# Design review: a minibinder against Microbulbifer MepS

A loop tyrosine, met by phenylalanines from the binder's first helix, marked this site on the Microbulbifer murein DD-endopeptidase MepS/murein LD-carboxypeptidase. The surface around it was made almost entirely of loops, mixing hydrophobic side chains, small hydroxyl groups and positive charges.

Target sequence: MYKKLLPTLLLTAMASGCSLAPYQGAPVEDSVPQIEGKELQPGAPDSDQLKQKLYSQHQEWKGIPYRLGGLSKRGIDCSGLVYTTYRDHLGIELPRTTRYQAQVGTSIRRSDLRTGDLVFFKTGHKVRHVGIYLEDGKFFHASTSKGVTISRLDGYYWRDRYWQARRVDLDSYGLAMGK

Starting minibinder, 94 residues: DEEFEDTMEDLLDHLVFIFFGFREDPISEEQIKENIRNAFQYFFPDDEEIRNVSDEVLDKFLSLFIIFREHPASEEKIKEAIRALFRYYFVENQ

The two are predicted to dock like this:
Amino acid sequence: MYKKLLPTLLLTAMASGCSLAPYQGAPVEDSVPQIEGKELQPGAPDSDQLKQKLYSQHQEWKGIPYRLGGLSKRGIDCSGLVYTTYRDHLGIELPRTTRYQAQVGTSIRRSDLRTGDLVFFKTGHKVRHVGIYLEDGKFFHASTSKGVTISRLDGYYWRDRYWQARRVDLDSYGLAMGK
Amino acid sequence: DEEFEDTMEDLLDHLVFIFFGFREDPISEEQIKENIRNAFQYFFPDDEEIRNVSDEVLDKFLSLFIIFREHPASEEKIKEAIRALFRYYFVENQ
Repeated sequence: MYKKLLPTLLLTAMASGCSLAPYQGAPVEDSVPQIEGKELQPGAPDSDQLKQKLYSQHQEWKGIPYRLGGLSKRGIDCSGLVYTTYRDHLGIELPRTTRYQAQVGTSIRRSDLRTGDLVFFKTGHKVRHVGIYLEDGKFFHASTSKGVTISRLDGYYWRDRYWQARRVDLDSYGLAMGK
Repeated sequence: DEEFEDTMEDLLDHLVFIFFGFREDPISEEQIKENIRNAFQYFFPDDEEIRNVSDEVLDKFLSLFIIFREHPASEEKIKEAIRALFRYYFVENQ
């Protein structure tokens, strides 16, 4: 009899699957190593600076293959790209998984999207996808086919799967983490 | 059991997501097989048979993806075909 010991994995040990893991045990306040840094000195990047940082990230990472659970240039998943981008360019440690990233910050109407907002899609019954809004209906994400790329919100696949958007409040987040 | 079935459903949903990306944009067959293998390992990391899926079984999933790329069907039909293939190799086979 072949044992499907997935019950052992259903538990928090599925957390060892990585991209779904540290939701509840990881309050953001513990893991913001760059909040201590001078990176949060006055002048969090304005919209133009953030846009340039995101396009620079895209240039550096474009074409890196999709890998579920990945966090490196050998492969990265959608929430991993968001996590890495916010950490490296803004000094903000977001939750690792899409499910928990969908709960950060404040809800933003699609018409109010601004550079840096997180955009979320329902791509299956329980499958969610996340990217970072750039401008002009474009978002930056890790695609399963193209790897790290820029796609359009009104594209054939994405427009009918749009779910929500979130804006990370840099001031409140910095105060909670950096104080 | 119930936990296995829930995890299987999550895997199936993700395989459908991988398929849709494959259908939408060209990608190498080797990369698709690696994406499928990665999904198996991600959802079933402690199940030795599933996490160590053979190239032969991956070739079957790839063949199914190619068939549906060339002969479109509803998302539900695609998921059902993927489910049937998964159950054949990992639930009902021996």

All structures and binding effects described here came from computational prediction, and none was measured in a laboratory.

At the start, binder helix 1 lay against target L68, H125 to V127 and Y157, with binder F17 reaching target T123, V127, H129, T144 and Y157. The following loop met target S145 and K146, and helix 2 ran past target R67 to G69. Each step mutated the baseline, meaning the best binder up to that point.

## Step 1: H14F+E24R

In binder helix 1, H14 rested against target L68, and E24 against target Y157. The double mutant was predicted to be a better binder and became the baseline. F14 kept target L68 and added Y66 and V127. R24 stayed on target Y157 and hydrogen-bonded to S145, against which binder D25 now also packed. A more hydrophobic ring plausibly suited the patch around target L68, although neither mutation was tested alone.

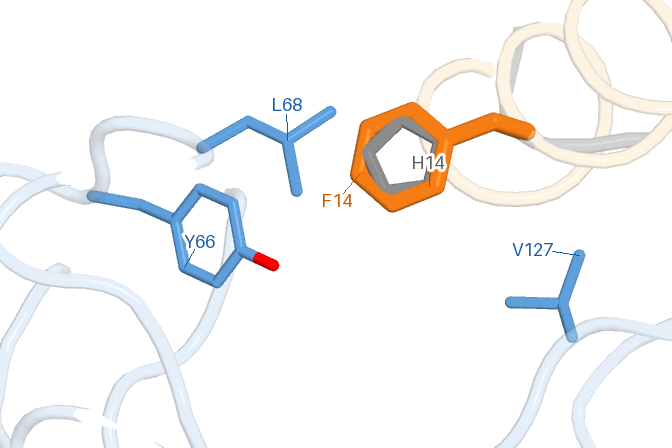
H14F beside target Y66, L68 and V127, with the old side chain in gray, the new one in orange and target residues in blue. These views use one predicted model apiece and draw its polar contacts as dashes; some don't hold up in repeat predictions, and the text doesn't count them.

## Step 2: D25H

Binder loop residue D25 hydrogen-bonded to target S145 and formed a salt bridge with K146. The D25H variant showed greatly reduced predicted binding and was dropped. It could not be placed reliably on the target. A mostly neutral histidine probably could not replace a carboxylate that served both a hydroxyl and a lysine.

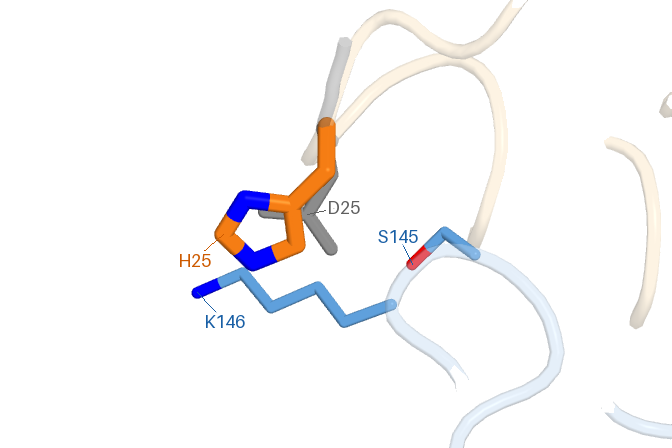
D25H laid onto the baseline pose, with target S145 and K146.

## Step 3: E34W+Y42M

On binder helix 2, E34 paired with the charge of target R67, while Y42 leaned on target L68. Predicted affinity after E34W+Y42M fell sharply, and the baseline stood. No trustworthy complex emerged. Losing the salt bridge, losing the ring beside the leucine, or both could have been responsible.

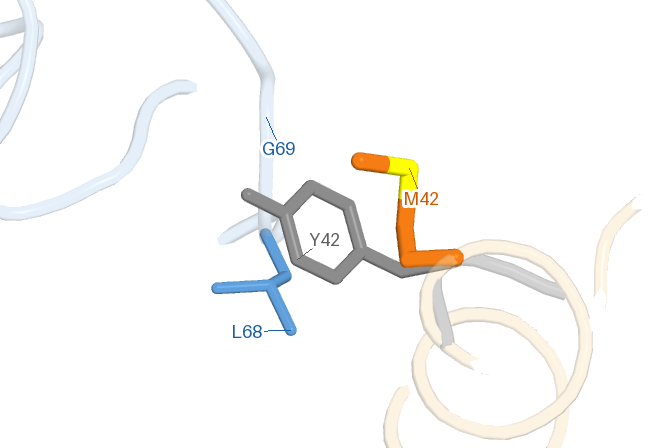
Y42M overlaid on the baseline pose, near target L68 and G69.

## Step 4: I32L

I32, in binder helix 2, had no consistent contact with the target. The prediction classed I32L as strongly affinity-lowering, so the baseline was kept. The variant's binding mode was uncertain, and the contacts did not explain so large a response to a change in side-chain branching.

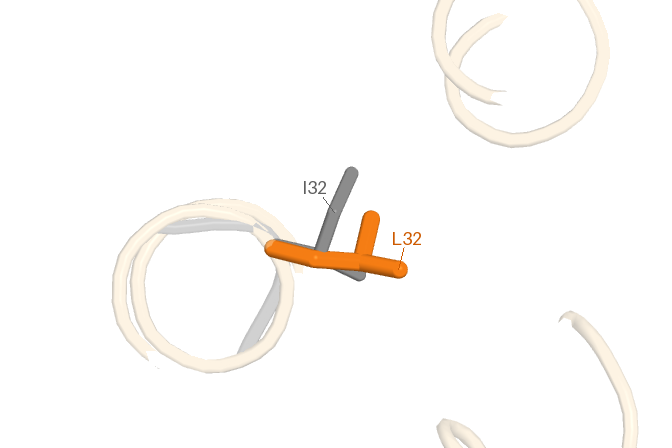
I32L laid onto the baseline pose, with no target residue close enough to draw.

## Step 5: I27Q

I27 sat in the binder loop after helix 1, against target S145. Relative to the baseline, I27Q was predicted to disfavor complex formation, and it was not kept. Q27 still touched target S145, but the binder moved. Binder D10 gained a salt bridge to target K126, while F14 lost target V127, R24 lost its hydrogen bond to target S145, and N38 lost its packing against target L68. The compact isoleucine may have seated the loop better than a flexible, polar glutamine.

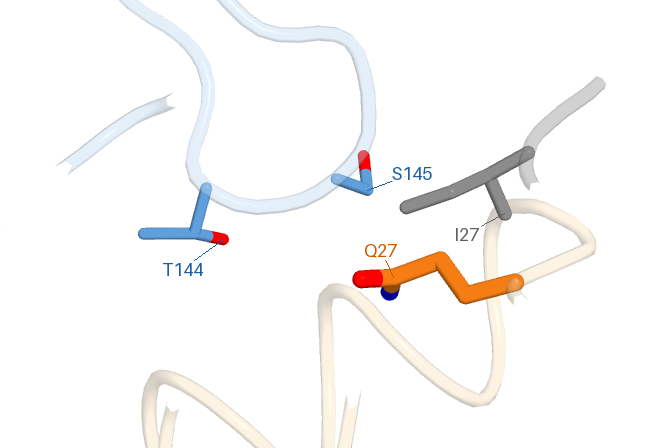
I27Q with target T144 and S145.

## Step 6: F14V+F20L

Binder F14 lay against target Y66, L68 and V127, and F20, further along helix 1, against target Y157. When F14V+F20L was introduced, modelled binding declined steeply, and both phenylalanines were retained. The variant had no dependable placement. Smaller aliphatic side chains may have covered these surfaces poorly, but the share of each mutation was unknown.

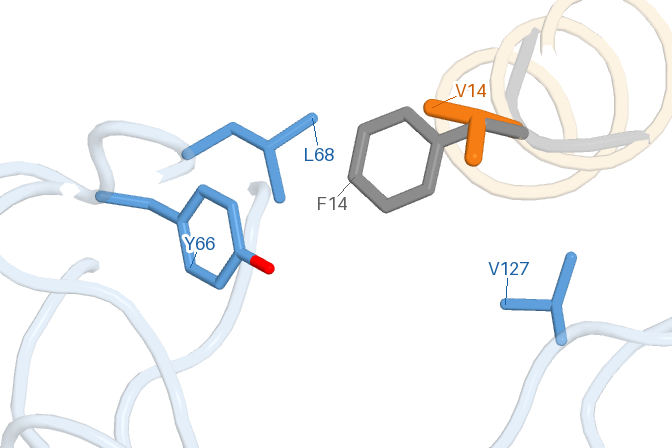
F14V superimposed on the baseline pose, with target Y66, L68 and V127.

## Step 7: D13S

D13, on binder helix 1, only grazed target H125, K126 and V127. D13S came out as a worse binder in the prediction and was set aside. S13 hydrogen-bonded to the backbone of target H125, but the binder shifted and its F14 lost target V127. The new bond apparently did not make up for removing the carboxylate and loosening the neighboring packing.

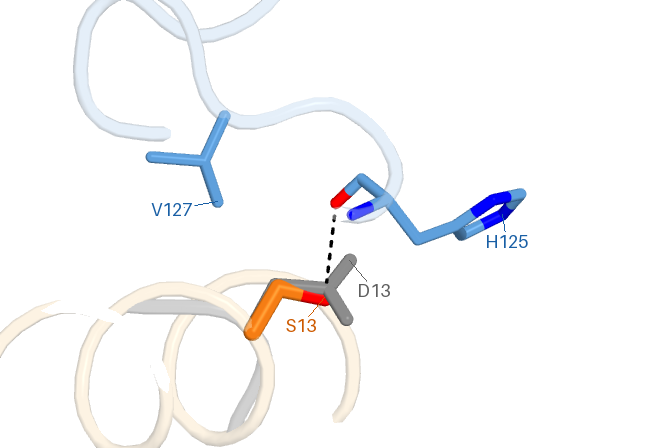
D13S with target H125 and V127, the old binder laid onto the new pose.

## Step 8: F14L+G21N

In binder helix 1, F14 covered target Y66, L68 and V127, while G21 lightly touched target T144 and S145. The F14L+G21N variant showed much weaker computed binding and was discarded. Its position on the target was unresolved. Leucine may have filled the ring's space poorly, or asparagine may have crowded a close approach that glycine allowed.

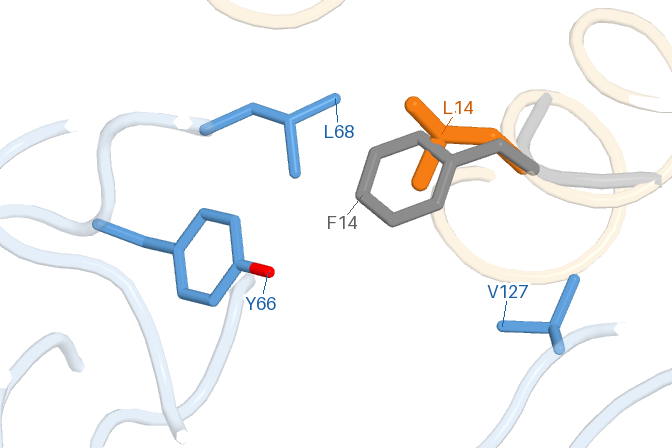
F14L laid onto the baseline pose, beside target Y66, L68 and V127.

## Step 9: D10Y+D13H

These aspartates of binder helix 1 made only marginal contact, D10 with target K126 and D13 with target H125 to V127. Expected affinity after D10Y+D13H was far lower, leaving the baseline in place. No reliable complex was obtained. The pair removed negative charge and added bulky rings near a lysine-bearing loop, and either change could have hurt.

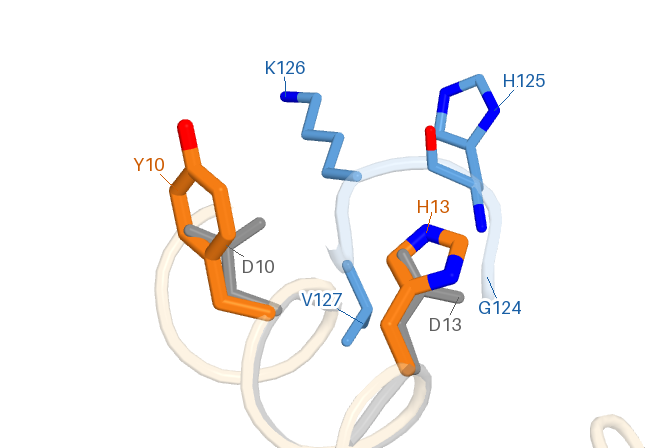
D10Y+D13H overlaid on the baseline pose, with target G124, H125, K126 and V127.

## Step 10: D10L+F43M+E75K

Binder D10 brushed target K126, F43 in helix 2 brushed target L68, and E75 in helix 5 had no stable partner on the target. The variant was predicted to be severely affinity-lowering and went no further. It lacked a credible bound arrangement. The move toward positive charge may have suited this basic site poorly, but such faint contacts singled out no mutation.

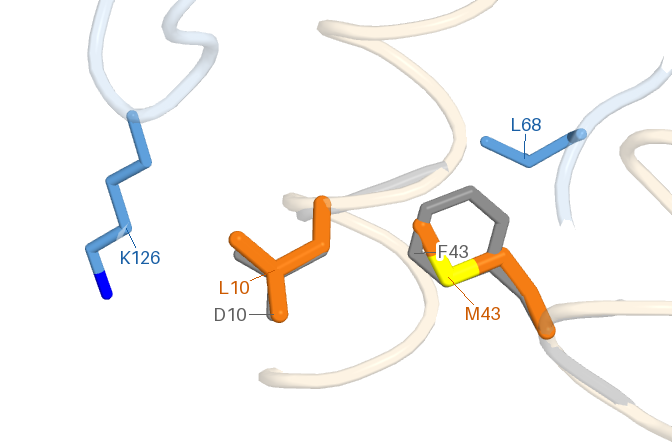
F43M and D10L laid onto the baseline pose, with target L68 and K126.

## Step 11: F14N+Y42F+E75Y

Binder F14 contacted target Y66, L68 and V127, binder Y42 shared target L68, and binder E75 made no lasting contact. Against the baseline, this combination appeared in the prediction to disfavor complex formation heavily, and it was rejected. Its contacts could not be read with confidence. A small amide facing the hydrophobic patch was a plausible cause, though the other mutations could not be excluded.

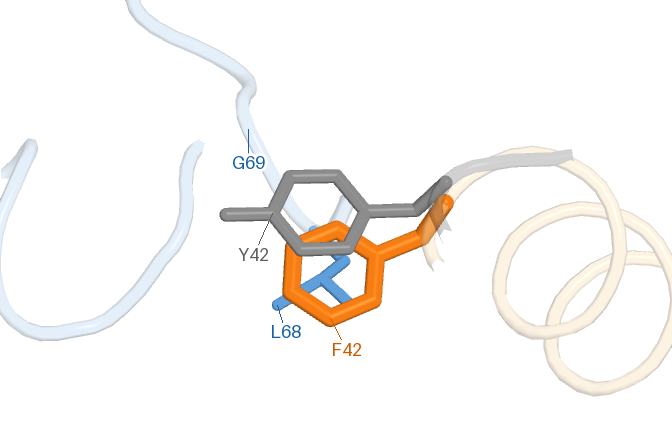
Y42F superimposed on the baseline pose, near target L68 and G69.

## Step 12: F20P

Binder F20, late in helix 1, rested on target Y157. With F20P introduced, predicted binding dropped markedly, and the baseline was unchanged. No convincing docking was found. Proline removes both the aromatic ring and a backbone hydrogen-bond donor, so it probably cost the tyrosine contact and may have distorted the helix.

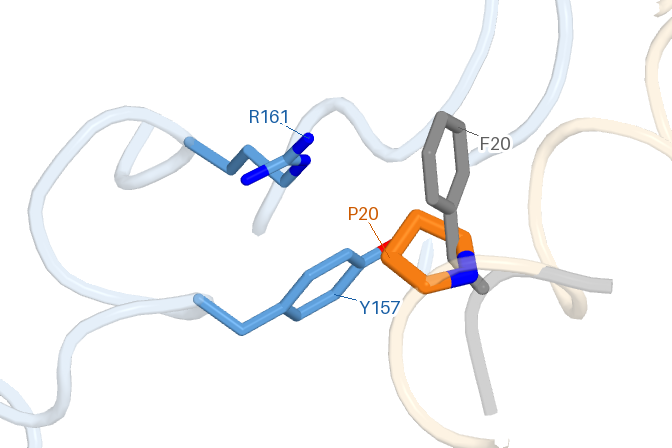
F20P laid onto the baseline pose, with target Y157 and R161.

## Step 13: D13T+N38F

Binder D13 skimmed target H125 to V127. N38, in binder helix 2, lay against target R67 and L68 and hydrogen-bonded to the L68 backbone. The double mutant was modelled as a far worse binder and was not adopted. Its placement remained uncertain. A phenylalanine side chain cannot make that backbone bond and may have been too large, though D13T could also have contributed.

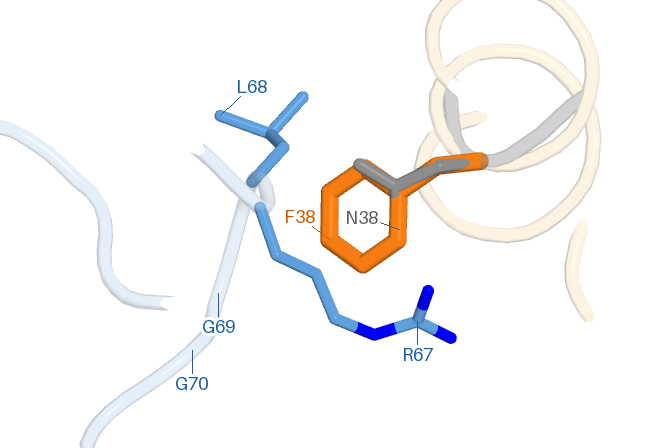
N38F overlaid on the baseline pose, with target R67, L68, G69 and G70.

## Step 14: F22Y+I32L+N35L

Binder F22 in helix 1 and I32 in helix 2 had no persistent target contacts, whereas N35, also in helix 2, hydrogen-bonded to the backbone of target T144. The variant showed improved predicted binding and became the baseline.

L35 packed against target Y66 and T144, while Y22 and L32 still made no regular contact. The binder shifted, separating F14 from target V127 and removing R24's hydrogen bond and D25's packing at target S145. Leucine plausibly extended the hydrophobic contact around target Y66, but its effect was not isolated. I32L, very unfavorable alone, was carried forward here, and the contacts did not explain the difference.

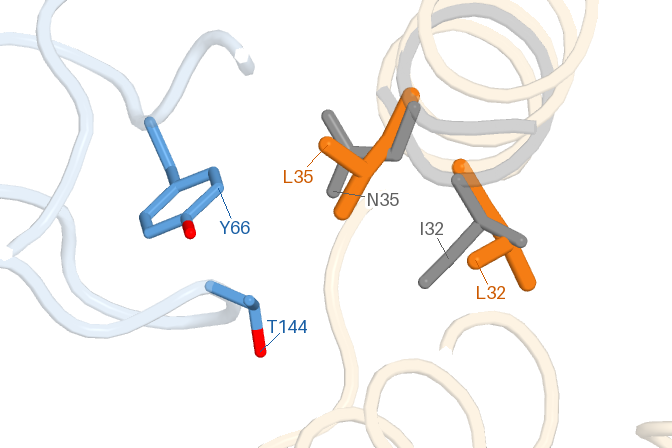
N35L and I32L, with target Y66 and T144.

## Step 15: R24K

R24, at the end of binder helix 1, lay against target Y157. Computed affinity after R24K was reduced, so arginine stayed. K24 held no consistent target contact, and the pose changed. Since the charge was preserved, the difference probably lay in shape, with arginine's longer reach and flat guanidinium group better suited to a tyrosine ring.

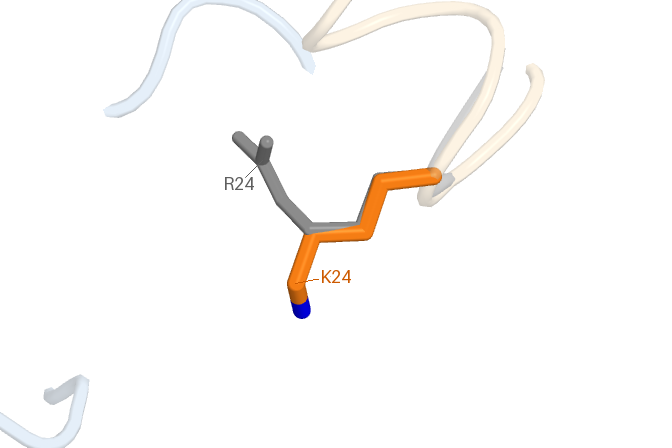
R24K with the old binder laid onto the new pose and no target residue near enough to draw.

## Step 16: D13S+N38Q

Binder D13 now packed against target H125 and V127, and binder N38 still met target R67 and L68, bonding to the latter's backbone. The prediction marked D13S+N38Q as strongly affinity-lowering, and it was dropped. No well-defined complex resulted. D13S had already been unfavorable on an earlier baseline, and glutamine's extra methylene may also have misplaced the amide at position 38.

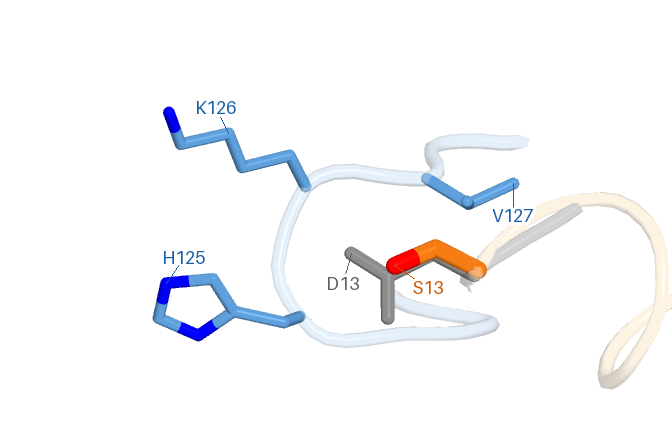
D13S laid onto the baseline pose, with target H125, K126 and V127.

## Step 17: D10S

D10, in binder helix 1, made only glancing contact with target K126. Relative to the baseline, D10S was predicted to favor complex formation greatly, and it was carried forward. S10 itself only grazed target K126 and V127. However, the binder repositioned so that its D6 formed a salt bridge with target K126 and its E9 packed against the same lysine. The benefit therefore seemed indirect: a small, neutral side chain may have let the helix settle where other acidic residues could reach the lysine.

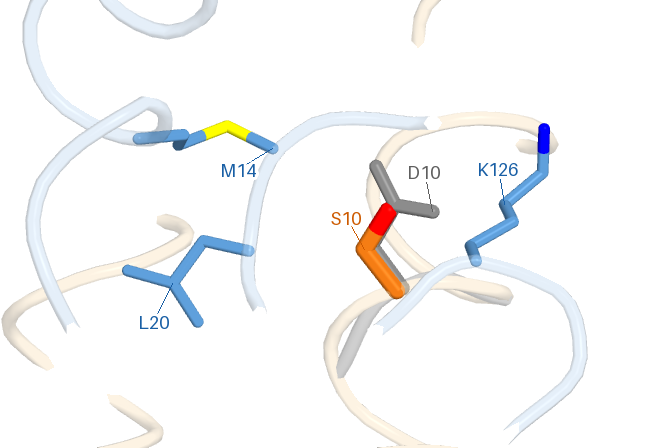
D10S with target M14, L20 and K126, the old binder laid onto the new pose.

## Step 18: D13E+D47E

Binder D13 now lay against target G124, H125 and V127 and hydrogen-bonded to the backbones of H125 and K126. D47, in a binder loop, lightly touched target K3 and L5. When D13E+D47E was introduced, predicted binding declined, and the baseline was retained.

E13 bonded to the backbones of target H125, K126 and V127 and packed against those residues, while E47 had no stable contact. The binder moved, and its E75 lost a salt bridge to target R161. The longer side chain at position 13 may have gained local bonds at the expense of the overall fit, although D47E was not tested separately.

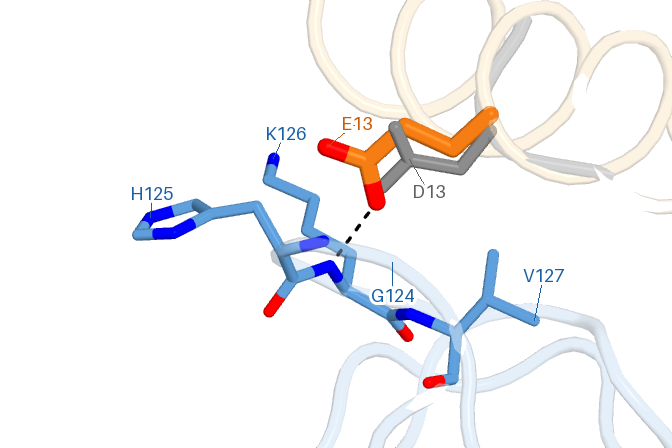
D13E with target G124, H125, K126 and V127.

## The resulting design

The best design was the one from step 17, carrying D10S+H14F+F22Y+E24R+I32L+N35L. It was predicted to bind far better than the starting design, and its interface was modelled with confidence.

Final sequence: DEEFEDTMESLLDFLVFIFFGYRRDPISEEQLKELIRNAFQYFFPDDEEIRNVSDEVLDKFLSLFIIFREHPASEEKIKEAIRALFRYYFVENQ

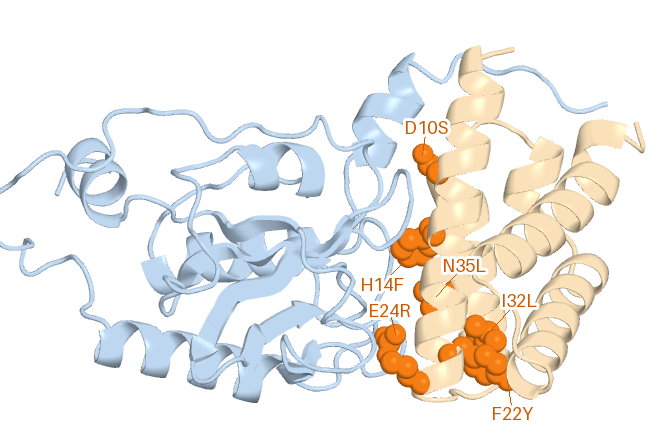
The whole final complex, with the target in pale blue, the binder in pale orange and side chains that differ from the start as orange spheres.

## What this target wants from a binder

The predictions favored an aromatic face on binder helix 1. F14 covered target Y66, L68 and V127, while F17, which was never mutated, sat among target T123, H129, T144, Y157 and W158. Binder F20 and R24 shared target Y157, with arginine preferred to lysine. On helix 2, the favored design placed L35 against target Y66 and T144, the short amide of N38 at the target L68 backbone, and Y42 over target L68 and G69.

At the polar edges, the predictions favored aspartate at binder position 13 for the backbone of target H125 and K126, and at position 25 for target S145 and K146, with hydrophobic binder I27 alongside. Serine at position 10 gave the clearest gain from a single mutation, leaving binder D6 and E9 to engage target K126. Binder E75 supplied a further acid for target R161.

The predictions disfavored proline at binder position 20, histidine at 25, glutamine at 27 and serine at 13. Variants that replaced F14 or N38, or put bulky residues at 10, also fared poorly, though always alongside other mutations. Conservative swaps were not reliably safe, and a new local hydrogen bond did not ensure better predicted binding when the binder shifted and lost contacts elsewhere.